# Editing a nanobody against an Aquimonas DUF922 protein

The target is a DUF922 domain-containing protein from Aquimonas, or possibly one domain of it. The site combines a loop near the start of the chain, a group of strands and part of a helix. All structures and outcomes here are computed, and none has been measured.

Target sequence: MRRLGARLAIVAATSGLAAPAWADGAAIVVRELALPVEARSARAALARLYEDERLRAHALTRSRLTLRLELMPEARATAASADPNPGWERCPTLSQRERTASECRPRACRLSDFEVGMEIDVLIPEWQPLRTPDADELTLWEGVQTRLRQHEQRHREHAEVAAQHLHARLAERLGRVEDVDCLHLQTQLENLRETEVQNLRLRDRVFDETSAEAMKLRRRTR

Starting nanobody: QVQLQESGGGLVQAGGSLRLSCAKSGRFFGVTAMGWFRQAPGKEREFVAAIRKLGGITNYADSVKGRFTILRDKGMNTAYLQMNSLEPEDTAVYYCAARRLRPGGTGADIFWGQGTQVTVSS

Predicted starting complex, target first:
Amino acid sequence: MRRLGARLAIVAATSGLAAPAWADGAAIVVRELALPVEARSARAALARLYEDERLRAHALTRSRLTLRLELMPEARATAASADPNPGWERCPTLSQRERTASECRPRACRLSDFEVGMEIDVLIPEWQPLRTPDADELTLWEGVQTRLRQHEQRHREHAEVAAQHLHARLAERLGRVEDVDCLHLQTQLENLRETEVQNLRLRDRVFDETSAEAMKLRRRTR
Amino acid sequence: QVQLQESGGGLVQAGGSLRLSCAKSGRFFGVTAMGWFRQAPGKEREFVAAIRKLGGITNYADSVKGRFTILRDKGMNTAYLQMNSLEPEDTAVYYCAARRLRPGGTGADIFWGQGTQVTVSS
């Protein structure tokens, strides 16, 4: 019987209230995915992991940072009562002819709600023995999986930090009337998400390079 | 300020159903989640269910999974708790809560309703 499985795990961020929908910060979803590895022995299965170009070309932890926004255009009258003349600051991009014939009052926009999500898939190799393994082989493989889970836990932590950092950046903007239209504000906020993704990818790459000695232990001696 | 008004509590026999409603009022932004908590006599207030505004993510206490369903309208002006297969152990004061992110900073404020009594008789 073969099981292709994914386990969905939700990590709560708030102390005292372990409730993901109620948690402070980003909505984080972690899913374990099985990667079957067929081999006659635990050492052969391990050797296949080290030589599998898909594993070398793909991270065992895959993350997807999502951003949902609710943006409210502000009525110029409401924004004007809060600012002396906010529209005129946008007028320098218009010619003098455009200013005399048009409303020189760019629309304002407010971030009224947001959600930062992080979907994390952790790829865990599962040895499928081609013949009955002995107890020593089962113990060896369990040790391999434990070390892989510990390594991928760091990638999970990096992804969780990235999501919480983006959440904090957006919380700073929440409710603030911005002197740009909603399309421009949406672009600014999406650029924050993209920057965070790039930084996360770099942090993960550096971590993998720094921990190469631990990976060598799976194929050689201590 | 966020104000919450609960309704739908009452007395019900074991195995019965009740539906609680919570309407939030006032103009405000940043309410990211609504939820239900309960407090039985002599016990601490405990989490029951929550739902997020964006994406509609829900979660439940283990003791109510499969029996209770949290729902909301699209704008999350109202949250509902459908309670089925009620047991005497579900007897408590049920509180609606709303979680609002603080503008311009980190952290959240939690606003509580006044509670509605649910009594499940055997």
């Amino acid at each position: 019987m073969r099981r292709l499985g994914a386990r969905l795990a939700i990590v709560a961020a708030t102390s005292g209230l372990a409730a993901p929908a109620w948690a402070d910060g980003a909505a984080i979803v972690v899913r374990e995915l099985a990667l079957p590895v067929e081999a006659r022995s635990a050492r052969a299965a391990l050797a296949r992991l080290y030589e599998d170009e898909r594993l070398r070309a793909h991270a065992l932890t895959r993350s997807r940072l999502t951003l949902r926004l609710e943006l409210m255009p502000e009525a110029r009258a409401t924004a004007a009562s809060a600012d002396p003349n906010p529209g005129w600051e946008r007028c320098p991009t218009l010619s003098q002819r455009e200013r005399t014939a048009s409303e020189c009052r760019p629309r304002a926009c407010r971030l009224s709600d947001f959600e930062v999500g992080m979907e994390i898939d952790v790829l865990i190799p599962e040895w499928q023995p081609l013949r009955t393994p002995d107890a020593d082989e089962l113990t060896l493989w369990e040790g391999v999986q434990t070390r892989l889970r510990q390594h991928e836990q760091r990638h999970r932590e990096h992804a969780e930090v990235a999501a919480q950092h983006l959440h904090a950046r957006l919380a700073e903007r929440l409710g603030r009337v911005e002197d740009v239209d909603c399309l421009h504000l949406q672009t600014q906020l999406e650029n924050l998400r993209e920057t965070e993704v790039q930084n996360l990818r770099l942090r993960d790459r550096v971590f993998d390079e720094t921990s190469a000695e631990a990976m060598k232990l799976r194929r050689r001696t201590r | 300020q966020v104000q919450l008004q609960e309704s739908g509590g009452g007395l019900v026999q074991a195995g019965g159903s009740l539906r609680l409603s919570c309407a939030k009022s006032g103009r405000f932004f940043g309410v990211t989640a609504m939820g239900w908590f309960r407090q039985a006599p002599g016990k601490e207030r405990e989490f029951v269910a929550a739902i997020r505004k964006l994406g509609g993510i829900t979660n439940y206490a283990d003791s109510v999974k499969g029996r209770f369903t949290i729902l909301r309208d699209k704008g999350m002006n109202t949250a509902y708790l459908q309670m089925n297969s009620l047991e005497p152990e579900d007897t408590a004061v049920y509180y609606c809560a709303a979680r609002r992110l603080r503008p311009g900073g980190t952290g959240a404020d939690i606003f509580w309703g006044q509670g509605t009594q649910v009594t499940v008789s055997s």

Numbering runs sequentially along each chain and follows no antibody scheme. In the starting model, the nanobody's Ala33, Phe37, Ala50, Ala97, Arg99 and Ile110 gather around target Trp22. Its CDR2 loop meets the target's loop and strands, while CDR3 reaches the helix. Each variant is made from the best design so far, called the parent, and compared with it.

## Gly104 to Ala

What happens when CDR3's Gly104 becomes Ala? The variant ranks worse, and the parent stays. Gly104 makes a backbone-to-backbone hydrogen bond with Ala171 in the target helix, whereas the Ala version cannot be placed reliably on the target. Glycine allows backbone angles that other residues resist, and this bond may depend on them.

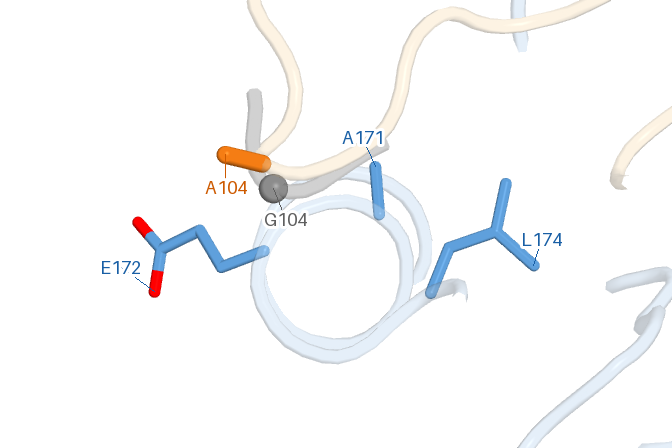
Gly104 to Ala near target Ala171, Glu172 and Leu174, with the old side chain gray, the new one orange and target residues blue. In every panel, a dashed line is a polar contact in that particular model; the text counts only contacts that most of the models share.

## Arg102 to Leu

How does Leu compare with Arg102, also in CDR3? The edit is computed to be unfavorable and is dropped. Arg102 only grazes target Ala171, yet with Leu the model finds no dependable binding arrangement. So faint a contact does not explain the result.

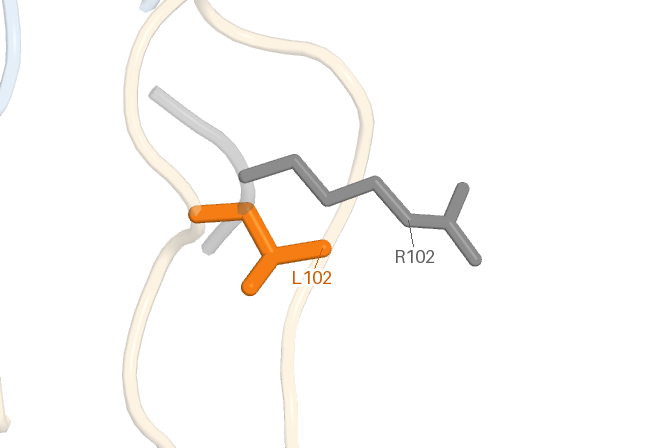
Arg102 to Leu, with no target residue close enough to be drawn.

## Gly55 to Tyr

What follows from replacing Gly55 in CDR2 with Tyr? The modelled interface improves greatly, and this variant becomes the parent. Gly55 hardly reaches target Arg68 and Glu115. Tyr lies against target Ala27, Val29, Gly117 and Glu119, and hydrogen-bonds to Thr66 and the backbone of Met118.

Elsewhere, the backbone of binder Gly30 gains a hydrogen bond to target Asp113, while binder Lys53 loses its salt bridge to target Glu70 and sits near the like-charged Arg68. The benefit probably comes from giving position 55 a side chain that engages the strands.

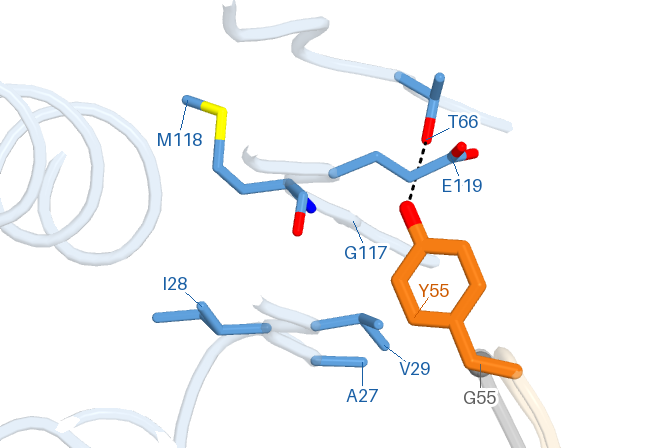
Gly55 to Tyr among target Ala27, Val29, Thr66, Gly117, Met118 and Glu119.

## Ala50 to Glu and Asn59 to His

How does CDR2 respond to Glu at 50 together with His at 59? The variant is far less likely to bind, by the model, and both edits are discarded. Ala50 rests against target Trp22, while Asn59 touches target Pro20 and Ala21 and hydrogen-bonds to the Ala21 backbone. The variant has no trustworthy pose. Burying a charge beside Trp22 could be costly, as could crowding the loop with His, but the two effects cannot be separated.

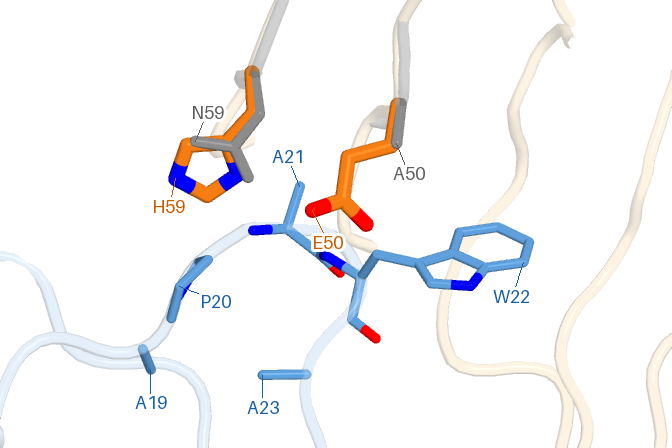
Ala50 to Glu and Asn59 to His beside target residues Ala19 to Ala23.

## Phe29 to Trp and Leu101 to Ile

What comes of pairing Trp at 29 in CDR1 with Ile at 101 in CDR3? This variant ranks better and takes over as the parent, with Tyr55 retained. Phe29 contacts target Ser112, whereas Trp lies against Asp113. Ile101 meets the same target residues as Leu did: Phe114, His167 and Leu174. A broader ring or a differently branched side chain may fit more snugly, but neither edit can be credited alone.

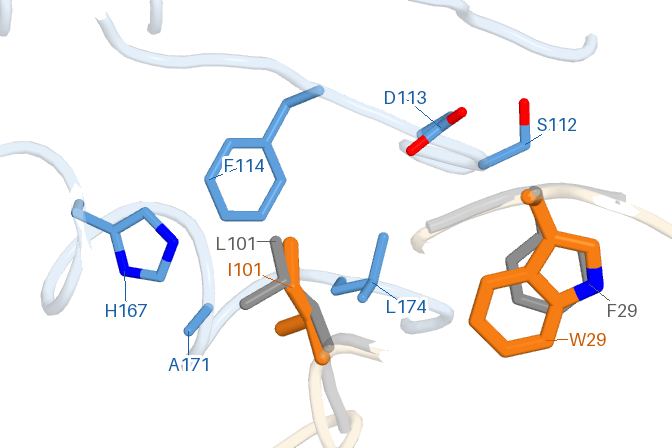
Phe29 to Trp and Leu101 to Ile with target Ser112, Asp113, Phe114, His167 and Leu174.

## Gly30 to Pro and Asn59 to Phe

What is the effect of Pro at 30 in CDR1 combined with Phe at 59 in CDR2? The modelled interface deteriorates sharply, so the parent stands. Pro still touches target Asp113 but lacks the backbone hydrogen bond that Gly30 makes to it. Phe contacts target Trp22 in place of Asn59's hydrogen bond to the Ala21 backbone.

The pose shifts: binder Lys53 loses the salt bridge it has with target Glu115 in the parent, and binder Gly104 bonds to target Leu174 instead of Ala171. Proline has no backbone NH and Phe has no polar side-chain group, so either edit could be responsible.

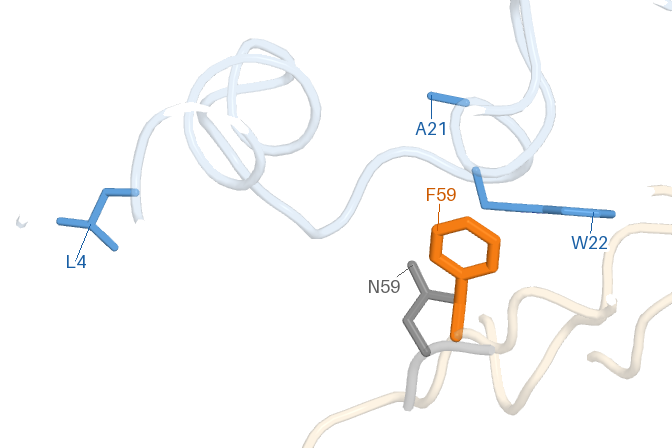
Asn59 to Phe near target Leu4, Ala21 and Trp22.

## Lys53 to Ser

How does the design fare with Ser in place of CDR2's Lys53? It ranks far worse, and Lys stays. Although close to the positive target Arg68, Lys53 lies along target Glu115 and forms a salt bridge with it. With Ser, the model cannot settle on a complex. The salt bridge seems to be worth more than any relief from repulsion.

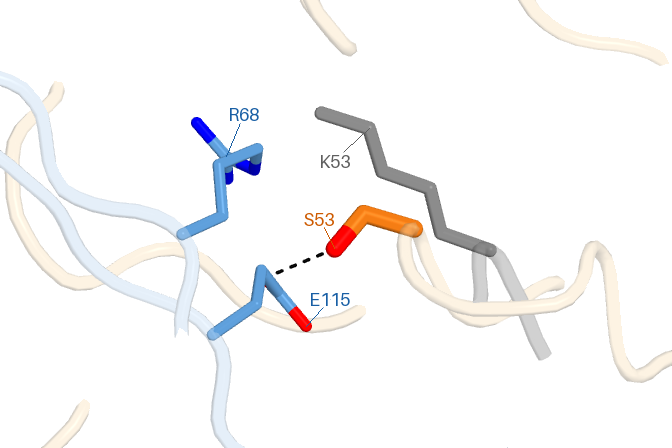
Lys53 to Ser beside target Arg68 and Glu115.

## Gly35 to Lys and Ile110 to Leu

What if CDR1's Gly35 becomes Lys and CDR3's Ile110 becomes Leu? The pair is computed to be strongly unfavorable and is set aside. In the parent, Gly35 just brushes target Trp22, and Ile110 makes no consistent target contact. The variant's placement is uncertain. A long, charged Lys may intrude on the room Trp22 needs, though the Leu edit could also contribute.

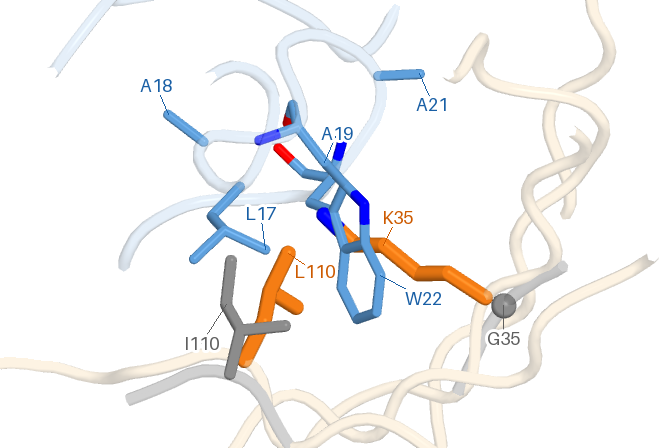
Gly35 to Lys and Ile110 to Leu near target Leu17, Ala19, Ala21 and Trp22.

## Arg52 to Asn

Where does swapping CDR2's Arg52 for Asn lead? Predicted binding becomes much less likely, and the parent is kept. Arg52 hydrogen-bonds to the backbone of target Ala23 and Gly25 and leans on Ala27. The Asn variant yields no reliable pose. Asn can donate hydrogen bonds too, but is probably too short to span this loop.

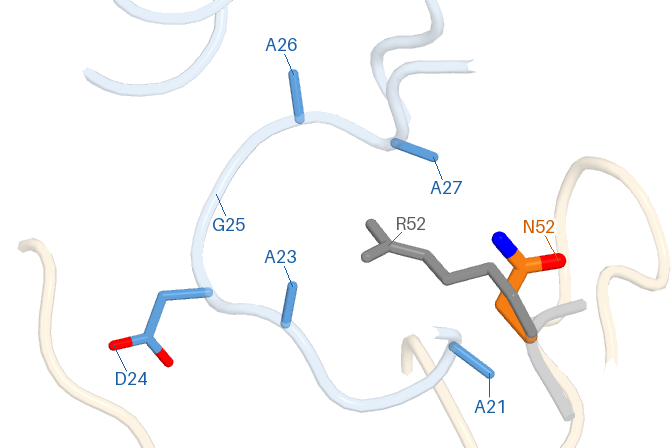
Arg52 to Asn beside target Ala21 and residues Ala23 to Ala27.

## Lys53 to Arg and Ile57 to Pro

What do Arg at 53 and Pro at 57 do together in CDR2? The variant ranks far below the parent, and neither edit is kept. Lys53 pairs with target Glu115 and Ile57 touches target Val29, but the edited nanobody has no convincing position on the target. Arg preserves the charge, so its bulk near target Arg68 or proline's constraint on the backbone may be the cause.

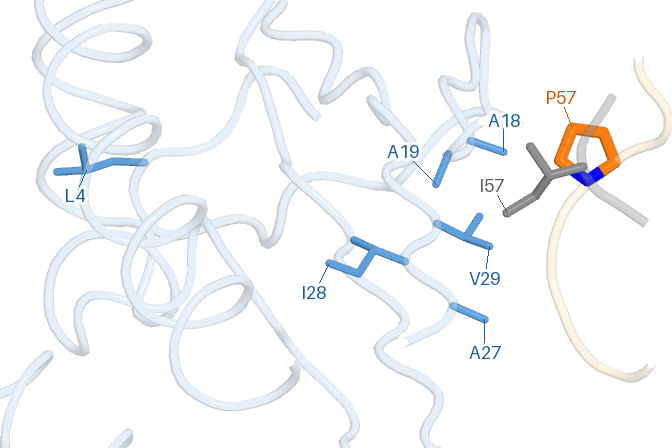
Ile57 to Pro near target Ala19, Ala27, Ile28 and Val29.

## Tyr55 to Phe

What changes when Tyr55 in CDR2 loses its hydroxyl to become Phe? The ranking is about level, and the parent keeps Tyr. The ring leaves target Ala27 and Val29 and loses the bond to Met118. It now lies against target Thr66, Arg68, Glu115, Val116 and Gly117, and its own backbone hydrogen-bonds to Glu115. Binder Lys53 loses its bridge to that glutamate, while binder Trp29 gains target Arg110 and Gly175. Gains and losses appear to balance, suggesting that Tyr's hydroxyl is dispensable.

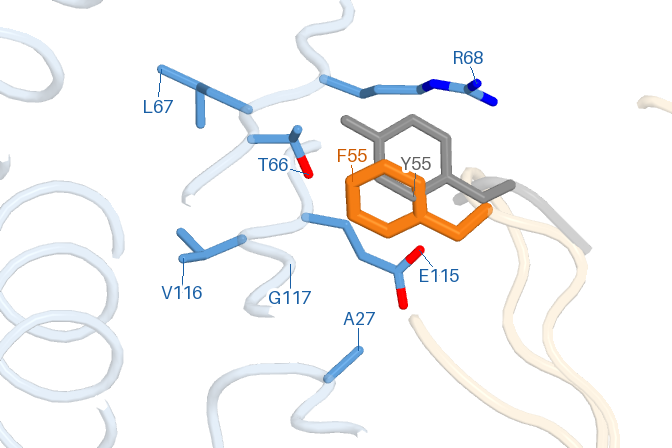
Tyr55 to Phe among target Thr66, Arg68, Glu115, Val116 and Gly117.

## Arg52 to Lys

How does Lys compare with Arg at CDR2 position 52? The modelled interface deteriorates, so Arg remains. Lys touches target Ala21 and Ala27 and keeps the hydrogen bond to the Ala23 backbone, but misses Gly25. Taken with the Asn variant, this suggests that the loop favors both the reach of Arg and its broad guanidinium group, beyond positive charge alone.

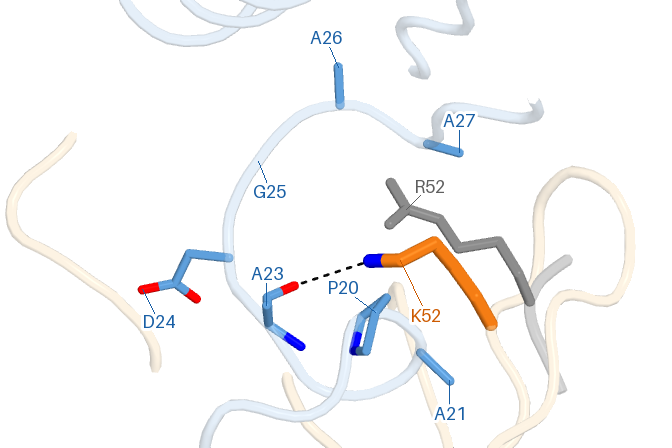
Arg52 to Lys beside target Ala21, Ala23, Gly25 and Ala27.

## Ile57 to Met and Asn59 to Ser

What results from Met at 57 and Ser at 59, both in CDR2? The computed outcome is essentially unchanged, and the parent stays. Met keeps Ile's contact with target Val29 and adds Ala21 and Ile28. Ser preserves Asn's hydrogen bond to the target Ala21 backbone and also touches Ala19. The extra contacts bring no clear gain, but a small polar residue at 59 seems tolerated, at least alongside Met57.

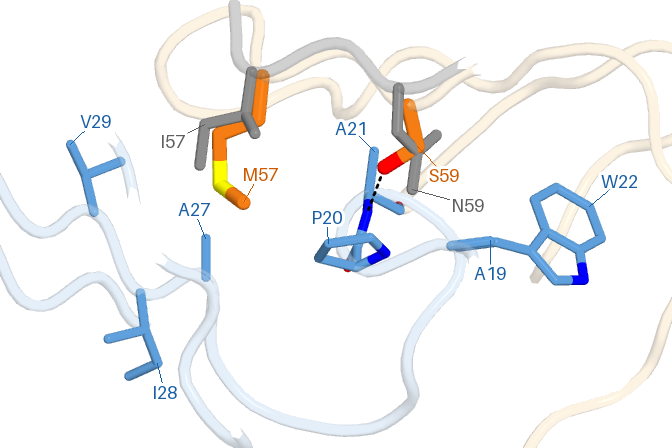
Ile57 to Met and Asn59 to Ser near target Ala19, Ala21, Ile28 and Val29.

## Pro103 to Phe and Gly105 to Asp

How does CDR3 take Phe at 103 along with Asp at 105? By the model, this variant is much less likely to bind, and it goes no further. Pro103 sits against target Leu174, and Gly105 skims target Ala171. No dependable complex emerges after the edits. They flank binder Gly104, so either might distort the turn that meets the helix.

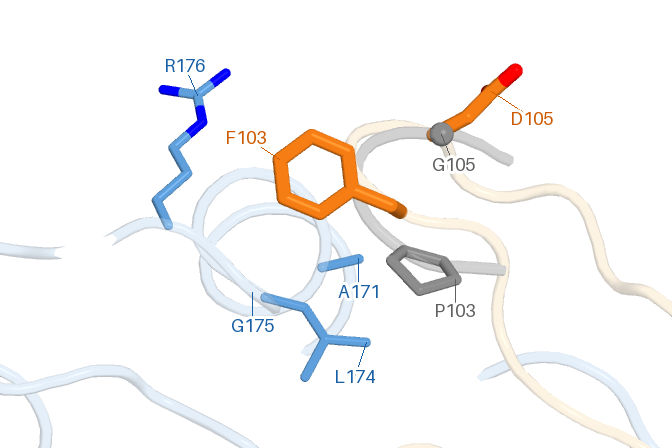
Pro103 to Phe and Gly105 to Asp near target Ala171, Leu174, Gly175 and Arg176.

## Tyr55 to Gly and Ile101 to Leu

What happens if CDR2's Tyr55 returns to Gly and CDR3's Ile101 to Leu, with Trp29 still in place? The variant ranks far worse, and the parent is retained. Gly gives up Tyr's strand contacts and scarcely reaches target Arg68. Leu keeps target Phe114 and Leu174 but loses His167. The pose moves, breaking the hydrogen bonds from binder Gly30 to target Asp113 and from binder Arg52 to target Gly25. The earlier Gly55 to Tyr result points to position 55 as the main cause, though Leu may share in it.

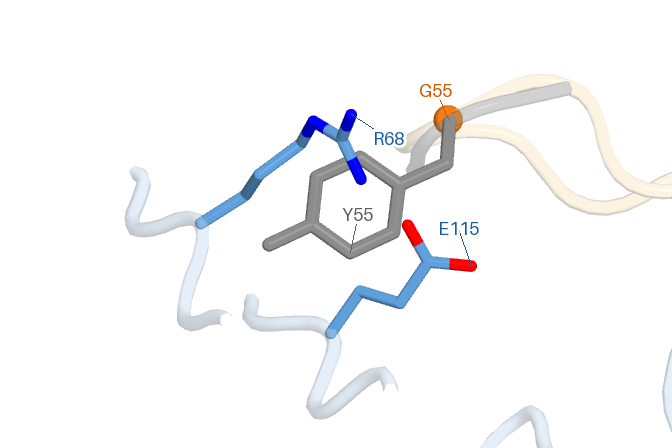
Tyr55 to Gly beside target Arg68 and Glu115.

## Tyr55 to Ser

What does Ser do in place of CDR2's Tyr55? The edit is computed to be favorable, making this the new parent. Ser gives up Tyr's contacts around target Val29 and Met118, but touches target Arg68 and hydrogen-bonds to Glu115. Binder Lys53 loses its bridge to Glu115. In CDR1, Trp29 gains target Arg110 and Gly175, and Gly30 forms a backbone-to-backbone bond with target Ser112.

Bulk at 55 therefore seems unnecessary. Tyr, Phe and Ser all engage the strands in ways Gly does not, and Ser may do so while letting CDR1 seat better.

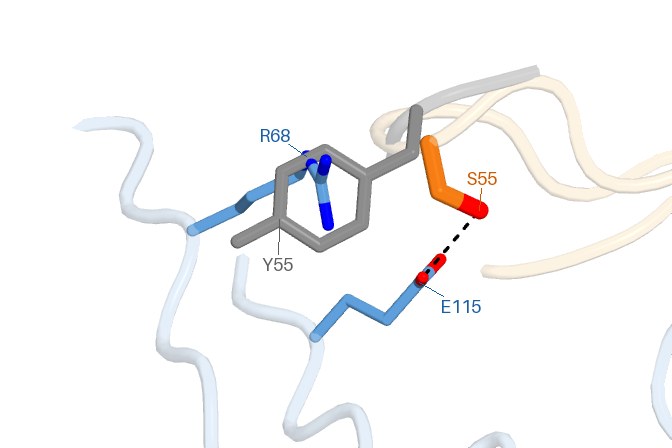
Tyr55 to Ser beside target Arg68 and Glu115.

## Gly105 to Ser

How does Ser compare with Gly105 in CDR3? The two rank about the same, and the parent keeps Gly. Gly105 only brushes target Ala171, and Ser makes similarly faint contact with His167, Ala168 and Ala171. Binder Arg99 loses its hydrogen bond to the target Trp22 backbone, and binder Ile110 loses touch with Trp22, at no clear cost. Position 105 appears peripheral enough to accept a small side chain.

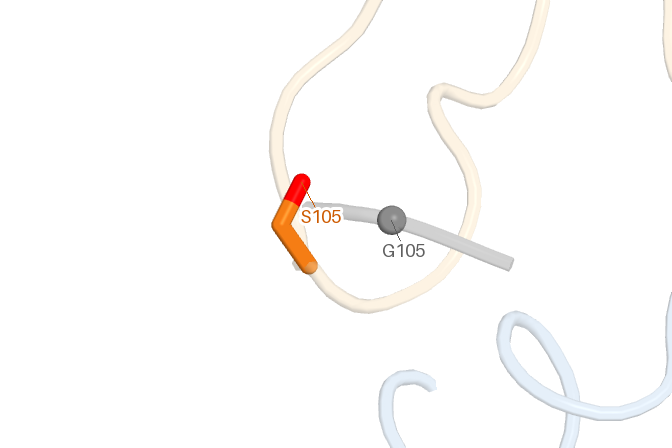
Gly105 to Ser, with no target residue near enough to be shown.

## The best design

The best design carries Phe29 to Trp, Gly55 to Ser and Leu101 to Ile. It ranks far better than the start, and its interface is predicted with confidence.

Final nanobody: QVQLQESGGGLVQAGGSLRLSCAKSGRFWGVTAMGWFRQAPGKEREFVAAIRKLSGITNYADSVKGRFTILRDKGMNTAYLQMNSLEPEDTAVYYCAARRIRPGGTGADIFWGQGTQVTVSS

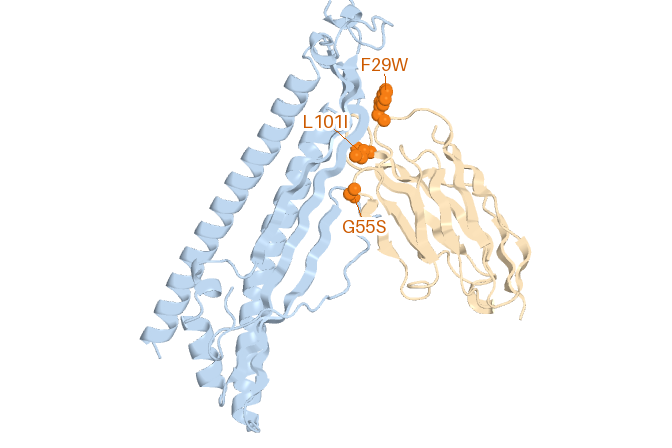
The whole final complex, with the target pale blue, the binder pale orange and side chains that differ from the start as orange spheres.

## What this target wants from a binder

At the target loop, the predictions favor a largely nonpolar cradle for Trp22, formed by binder Ala33, Phe37, Ala50, Ala97 and Ile110, with Arg99 bridging to target Asp24. They favor Arg at binder position 52 to bond with the loop's backbone, and a small polar residue at 59 to bond with target Ala21.

On the strands, they favor binder Lys53, which in the final model pairs with target Glu70 and Asp113, beside Leu54 against target Phe114. Position 55 does best with Ser bonding to target Glu115, though aromatic rings also serve. Binder Gly30 offers its backbone to target Ser112 and Asp113. Trp29 and Ile101, favored as a pair, supply hydrophobic contact: Trp with target Met72, Arg110 and Leu174, and Ile with target Phe114, His167 and Leu174.

The predictions disfavor replacing binder Arg52 with Asn or Lys, Lys53 with Ser, Arg102 with Leu or Gly104 with Ala, and leaving Gly at 55. On the weaker evidence of paired edits, they also argue against charges at 35 or 50 beside target Trp22, rings at 59, proline at 30 or 57, and bulk or charge flanking binder Gly104.